Minibinder variants against the BRCT domain of a human phosphatase

An arginine next to a glutamate on a helix marked this site on the BRCT domain of human RNA polymerase II subunit A C-terminal domain phosphatase. All structures and binding outcomes here were computed, and none was measured.

Target: LKSKVLADVAIIFSGLHPTNFPIEKTREHYHATALGAKILTRLVLSPDAPDRATHLIAARAGTEKVLQAQECGHLHVVNPDWLWSCLERWDKVEEQLFPL

Starting 93-residue binder: SYFENWLDWLEKAIDDVRDFLRRARRAAGRDSRAFWRYARRGLHLAEDLLYMAERFRDNPDFYRYLQRRHRRYYRAVLRLRRALRAERRAAQQ

Predicted structure:
Amino acid sequence: LKSKVLADVAIIFSGLHPTNFPIEKTREHYHATALGAKILTRLVLSPDAPDRATHLIAARAGTEKVLQAQECGHLHVVNPDWLWSCLERWDKVEEQLFPL
Amino acid sequence: SYFENWLDWLEKAIDDVRDFLRRARRAAGRDSRAFWRYARRGLHLAEDLLYMAERFRDNPDFYRYLQRRHRRYYRAVLRLRRALRAERRAAQQ
Repeated sequence: LKSKVLADVAIIFSGLHPTNFPIEKTREHYHATALGAKILTRLVLSPDAPDRATHLIAARAGTEKVLQAQECGHLHVVNPDWLWSCLERWDKVEEQLFPL
Repeated sequence: SYFENWLDWLEKAIDDVRDFLRRARRAAGRDSRAFWRYARRGLHLAEDLLYMAERFRDNPDFYRYLQRRHRRYYRAVLRLRRALRAERRAAQQ
């Protein structure tokens, strides 16, 4: 079986697409799911929730989602180049290299 | 409204591309890692702008709305599309 490099990753996006744009029609959704990630539409911060996010990919700092995620402490907050670098290398790259 | 959501996103995306290009220009000749980091951020965001615009090319109401109400954004989107196509052509050579 082919290994999915982002299989344990659950992604929420912030600011990358127009409000209410169908997420399944985006470049980010296509490539993230090809790497094995789940794409979420709500930011669930509870560490015990089954639909908990692991990564917030944000276009810019200072949004409500970003501030909430940074306070959370268990959620990675990365710029979109993290996803593109994972794709380019076909590997899960270090999140701390991609700050907002 | 639907078109207002698009314009809100478009305005922010264009501002971000300009900011990333400005940061890349400041880093040029000084810090090559920062230059490419910001250039990559800008190029990928410009790719999203083009991709999203192409997804609505079959909706003439969207482009008619831009032409009537927001002519400068319409021109900016067209200029960005040309720039991205030129960058892709250069990278393929």

The binder's second helix lay across that arginine, target Arg27, and reached target Asp81, Trp84 and Glu88. Its first and second helices both met the target loop bearing Pro18 and Phe21.

Round 1 put aspartate in place of binder Glu47, serine in place of Asp48 and leucine in place of Met52, and our model estimated little change in binding. Position 48 traded a salt bridge with target Arg27 for hydrogen bonds to Arg27 and Glu28. Leucine kept target Phe21 but lost His17 and Pro18, and the shorter aspartate only grazed Arg27, so gains and losses may have cancelled.

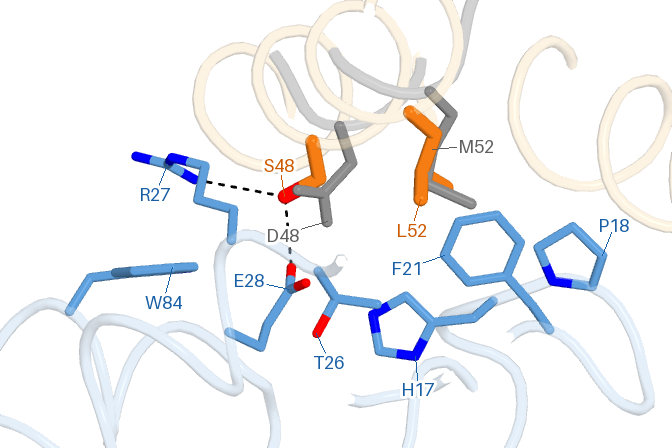
Leucine in place of Met52 and serine in place of Asp48 (old side chains gray, new orange), with target Phe21, Arg27 and Glu28 (blue). The close-ups each come from a single predicted structure, whose polar contacts are dashed; the text follows the consensus of the predictions, so the two can differ.

In the round 2 variant, with tyrosine in place of binder Trp6, aspartate in place of Glu47 and phenylalanine in place of Tyr51, predicted recognition was far poorer than in the running best. The original residues had touched target Pro18, Phe21 and Lys25 through Arg27. The variant could not be placed reliably, and no single edit could be blamed.

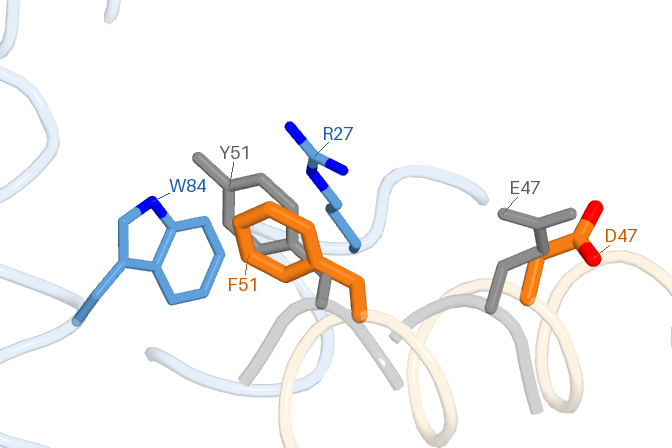
Phenylalanine in place of Tyr51 and aspartate in place of Glu47, with target Arg27 and Trp84.

In round 3, the binder bearing valine in place of Arg55 was predicted to outperform the running best, and replaced it. Arginine had rested against target Lys25, whereas valine met Phe21. Exchanging neighbouring positive charges for a nonpolar contact probably helped.

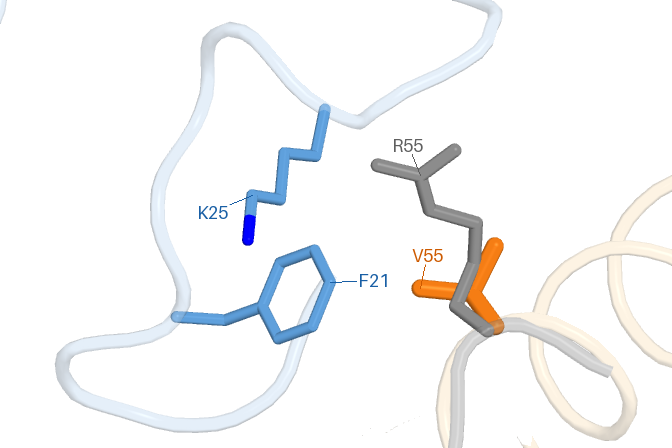
Valine in place of Arg55, with target Phe21 and Lys25.

According to the structural model, lysine in place of binder His44 greatly decreased binding in round 4. Histidine had hydrogen-bonded to target Asp81 and Glu88 while lying against Trp84. Lysine gave no dependable complex, suggesting that a flexible positive chain could not replace the compact polar ring.

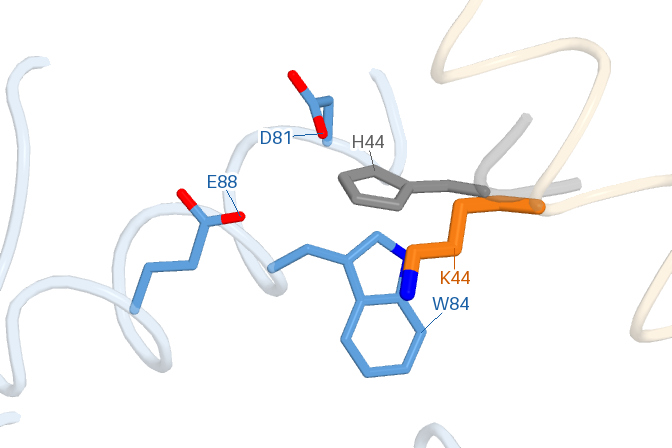
Lysine in place of His44, with target Asp81, Trp84 and Glu88.

Given isoleucine in place of binder Phe56, the round 5 variant was expected to fall short of the running best. The ring had covered target Pro18 and Phe21, while isoleucine made no lasting contact. Its branching near the backbone may have fitted this helical position poorly.

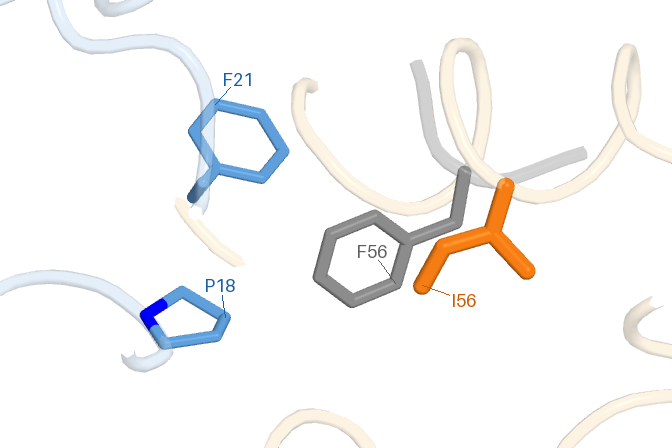
Isoleucine in place of Phe56, with target Pro18 and Phe21.

In round 6, our model estimated that phenylalanine in place of binder Met52 hardly changed binding. The ring kept target His17 and Phe21 and added Pro18, but binder Val55 lost its contact with Phe21, perhaps offsetting the gain.

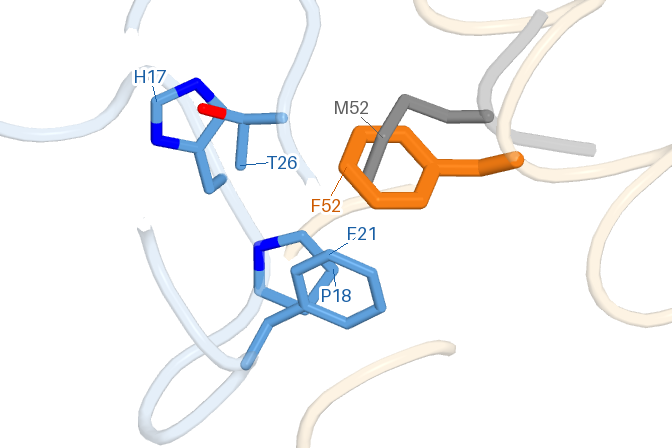
Phenylalanine in place of Met52, with target His17, Pro18 and Phe21.

With tyrosine in place of binder Asp16 in round 7, predicted recognition was far poorer than in the running best. Aspartate had formed a salt bridge with target Arg60, which neutral tyrosine could not reproduce. No reliable arrangement emerged, so the cause remained uncertain.

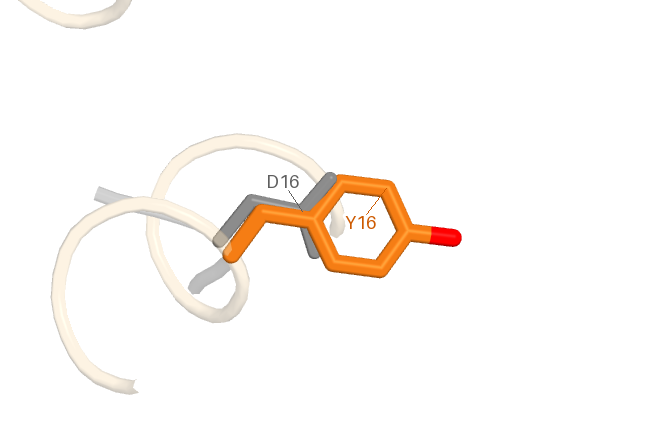
Tyrosine in place of binder Asp16.

The round 8 binder, bearing glutamine in place of Arg41, threonine in place of Asp48 and methionine in place of Phe56, was predicted to perform like the running best. Glutamine kept target Asn79 but lost Asp81, and methionine only brushed Phe21. Threonine gave up the salt bridge to target Arg27 but hydrogen-bonded to Glu28, possibly compensating.

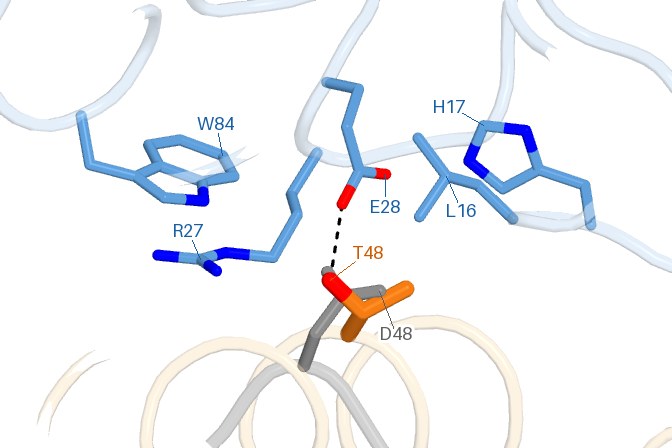
Threonine in place of Asp48, with target Arg27 and Glu28.

According to the structural model, methionine in place of binder Phe56, alone in round 9, left binding essentially unaffected. Like isoleucine, it made no stable contact with target Pro18 or Phe21, so losing the ring's contacts could not by itself explain round 5.

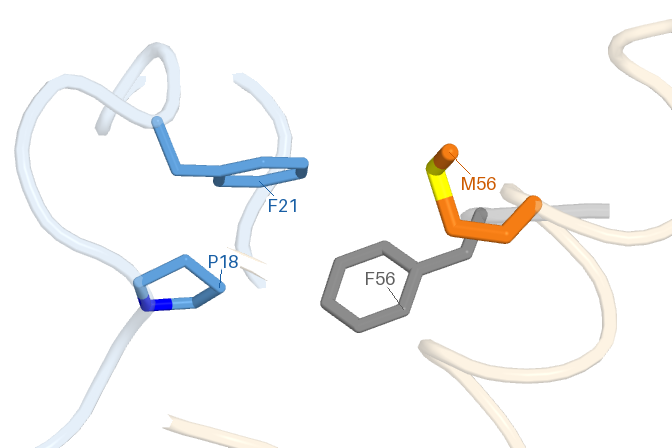
Methionine in place of Phe56, with target Pro18 and Phe21.

Given phenylalanine in place of binder Trp9, glycine in place of His44 and phenylalanine in place of Asn59, the round 10 variant was expected to fall far short of the running best. No trustworthy complex emerged. Trp9 had lain along target Leu16 through Pro18, while Asn59 sat in a loop without a regular partner. Losing His44 was a plausible cause after round 4, but was not isolated here.

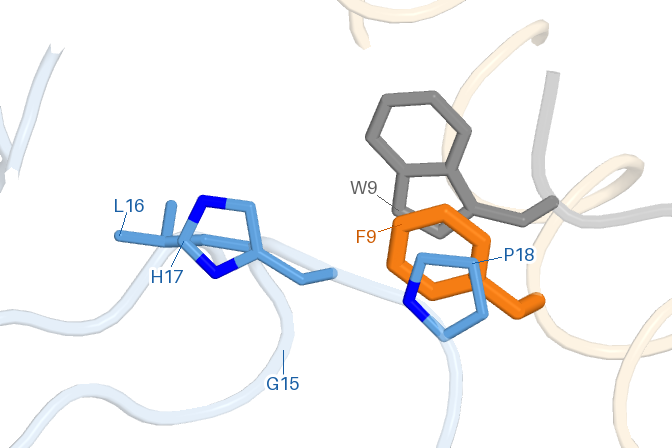
Phenylalanine in place of Trp9, with target Leu16, His17 and Pro18.

In round 11, our model estimated that serine in place of binder Asp48 boosted binding, and the edit was kept. Aspartate had paired with target Arg27 but sat close to the negative Glu28. Serine hydrogen-bonded to Glu28, and binder His44 gained hydrogen bonds to Arg27. Relief of repulsion probably outweighed the lost bridge, a benefit that accompanying edits may have masked in rounds 1 and 8.

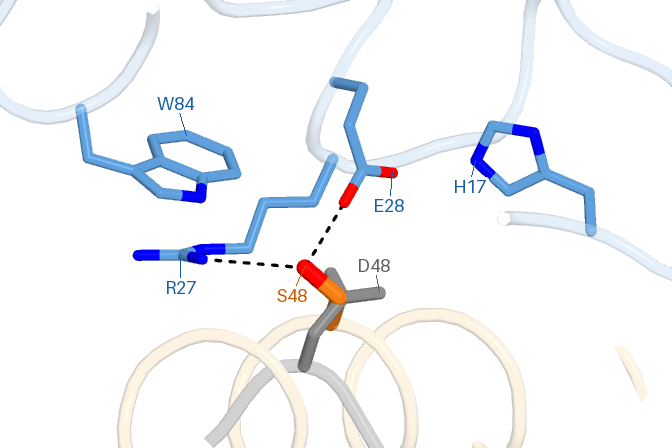
Serine in place of Asp48, with target Arg27 and Glu28.

In the round 12 variant, with aspartate in place of binder Lys12, leucine in place of Ala53 and proline in place of Tyr63, predicted recognition was greatly improved over the running best. All three were carried forward. None of these positions consistently touched the target before or after, so their contacts did not explain the gain. Leucine in the second helix or proline in a loop might have steadied the fold, or aspartate might have suited the charge of target Arg60.

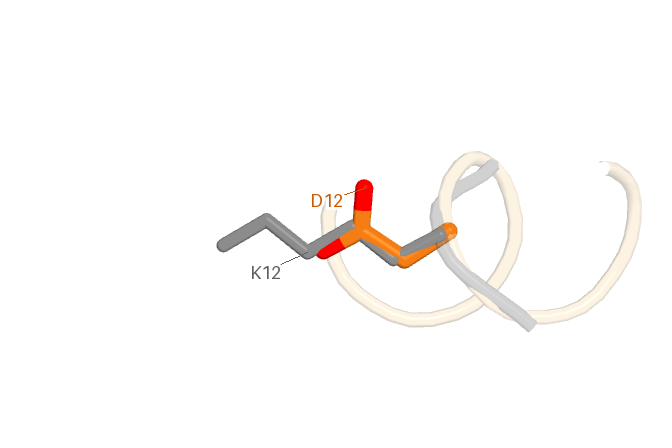
Aspartate in place of binder Lys12.

The round 13 binder, bearing valine in place of Trp6, glutamine in place of Trp9 and alanine in place of Glu47, was predicted to perform like the running best. The smaller residues covered less of the target loop, but both still touched Pro18, as binder Leu10 now did. Glutamine hydrogen-bonded to the backbone of target Thr19, and alanine still reached Arg27, which together may have sufficed.

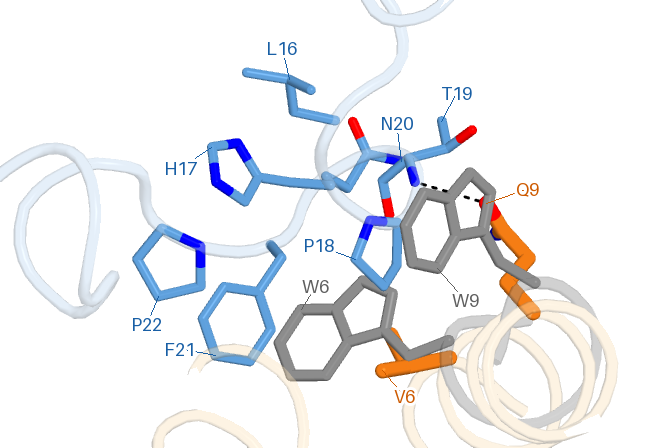
Valine in place of Trp6 and glutamine in place of Trp9, with target Leu16 through Pro22.

According to the structural model, phenylalanine in place of binder Tyr51 left binding about the same in round 14. Either ring lay along target Lys25, Thr26 and Arg27, suggesting that the hydroxyl was dispensable.

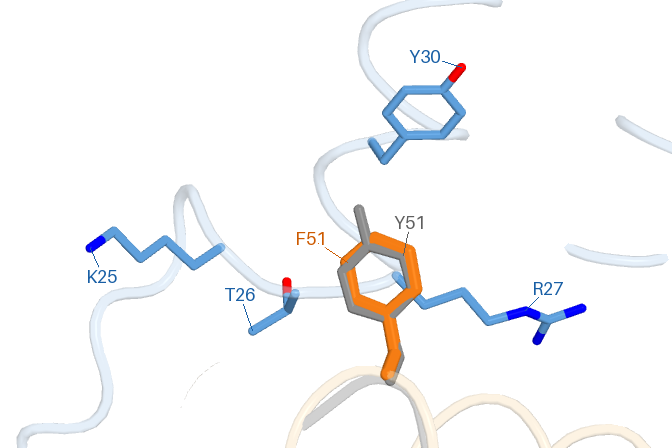
Phenylalanine in place of Tyr51, with target Lys25, Thr26 and Arg27.

Given tryptophan in place of binder Val55, the round 15 variant was expected to roughly equal the running best. Tryptophan retained target Phe21 and Lys25 and added Pro22, but a small nonpolar residue apparently served as well.

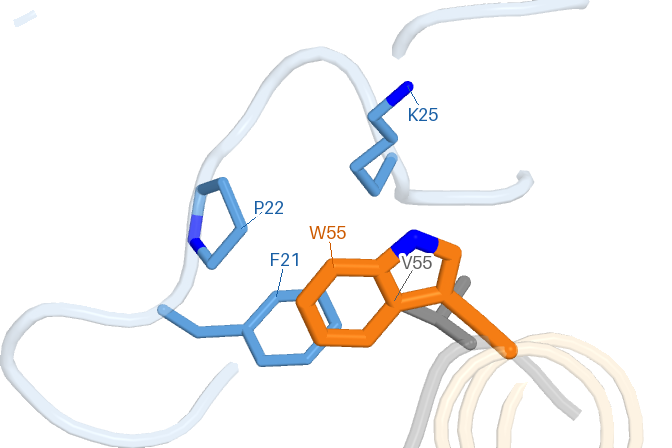
Tryptophan in place of Val55, with target Phe21, Pro22 and Lys25.

In round 16, our model estimated that serine in place of binder Trp9 made little difference to binding. Serine lost target Leu16 and His17 but kept Pro18, where a new contact from binder Leu10 may have compensated.

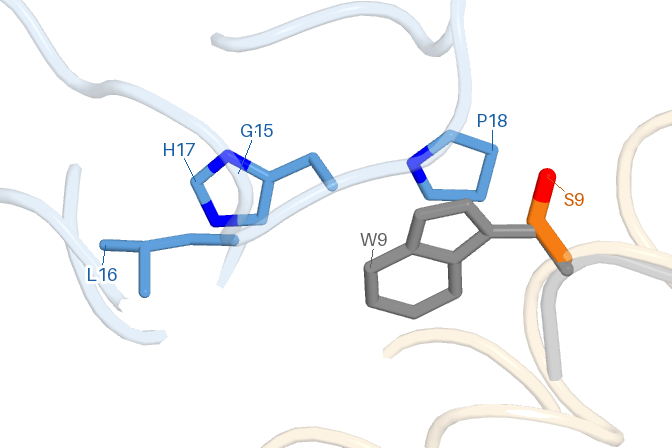
Serine in place of Trp9, with target Leu16, His17 and Pro18.

With phenylalanine in place of binder Trp6 in round 17, predicted recognition was about equal to that of the running best. The smaller ring lost target Asn20, Pro22 and a hydrogen bond to the Thr19 backbone, but keeping Pro18 and Phe21 seemed enough.

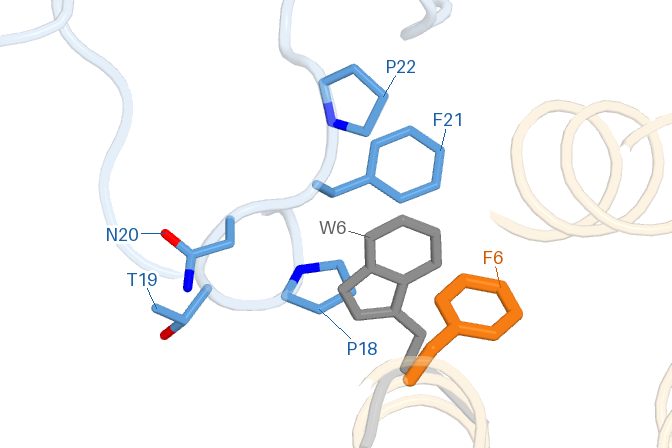
Phenylalanine in place of Trp6, with target Pro18 through Pro22.

The best design overall came from round 12 and carried Asp12, Ser48, Leu53, Val55 and Pro63. It had a confidently modelled interface and was predicted to bind far better than the start.

Its sequence: SYFENWLDWLEDAIDDVRDFLRRARRAAGRDSRAFWRYARRGLHLAESLLYMLEVFRDNPDFPRYLQRRHRRYYRAVLRLRRALRAERRAAQQ

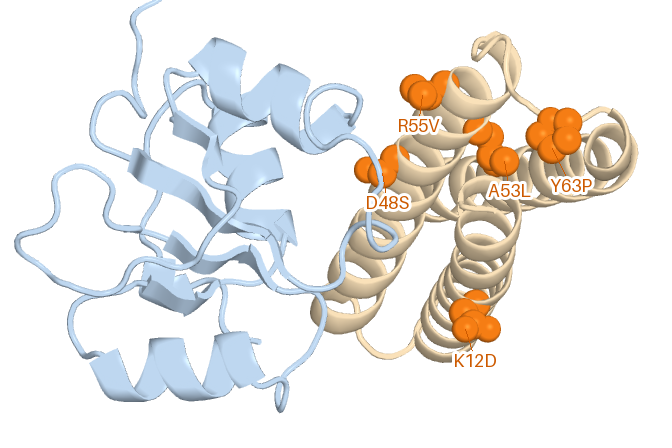
The final complex, with the target pale blue, the binder pale orange and side chains differing from the start as orange spheres.

The predictions favored an interface carried by the binder's second helix: histidine at 44 against target Trp84, a small neutral hydrogen-bonding residue at 48 beside target Arg27 and Glu28, and a nonpolar residue at 55 by target Phe21. Either aromatic ring tried served at binder position 51, as did methionine or phenylalanine at 52 and 56, while binder Arg40 and Arg41 paired with target Glu88 and Asp81. The binder's tryptophans at 6 and 9 could be made smaller in the best design, and Asp12, Leu53 and Pro63 were favored as a set. The predictions argued against lysine at 44, tyrosine at 16, isoleucine at 56 and the combinations of rounds 2 and 10, and against placing like charges beside target Lys25 or Glu28.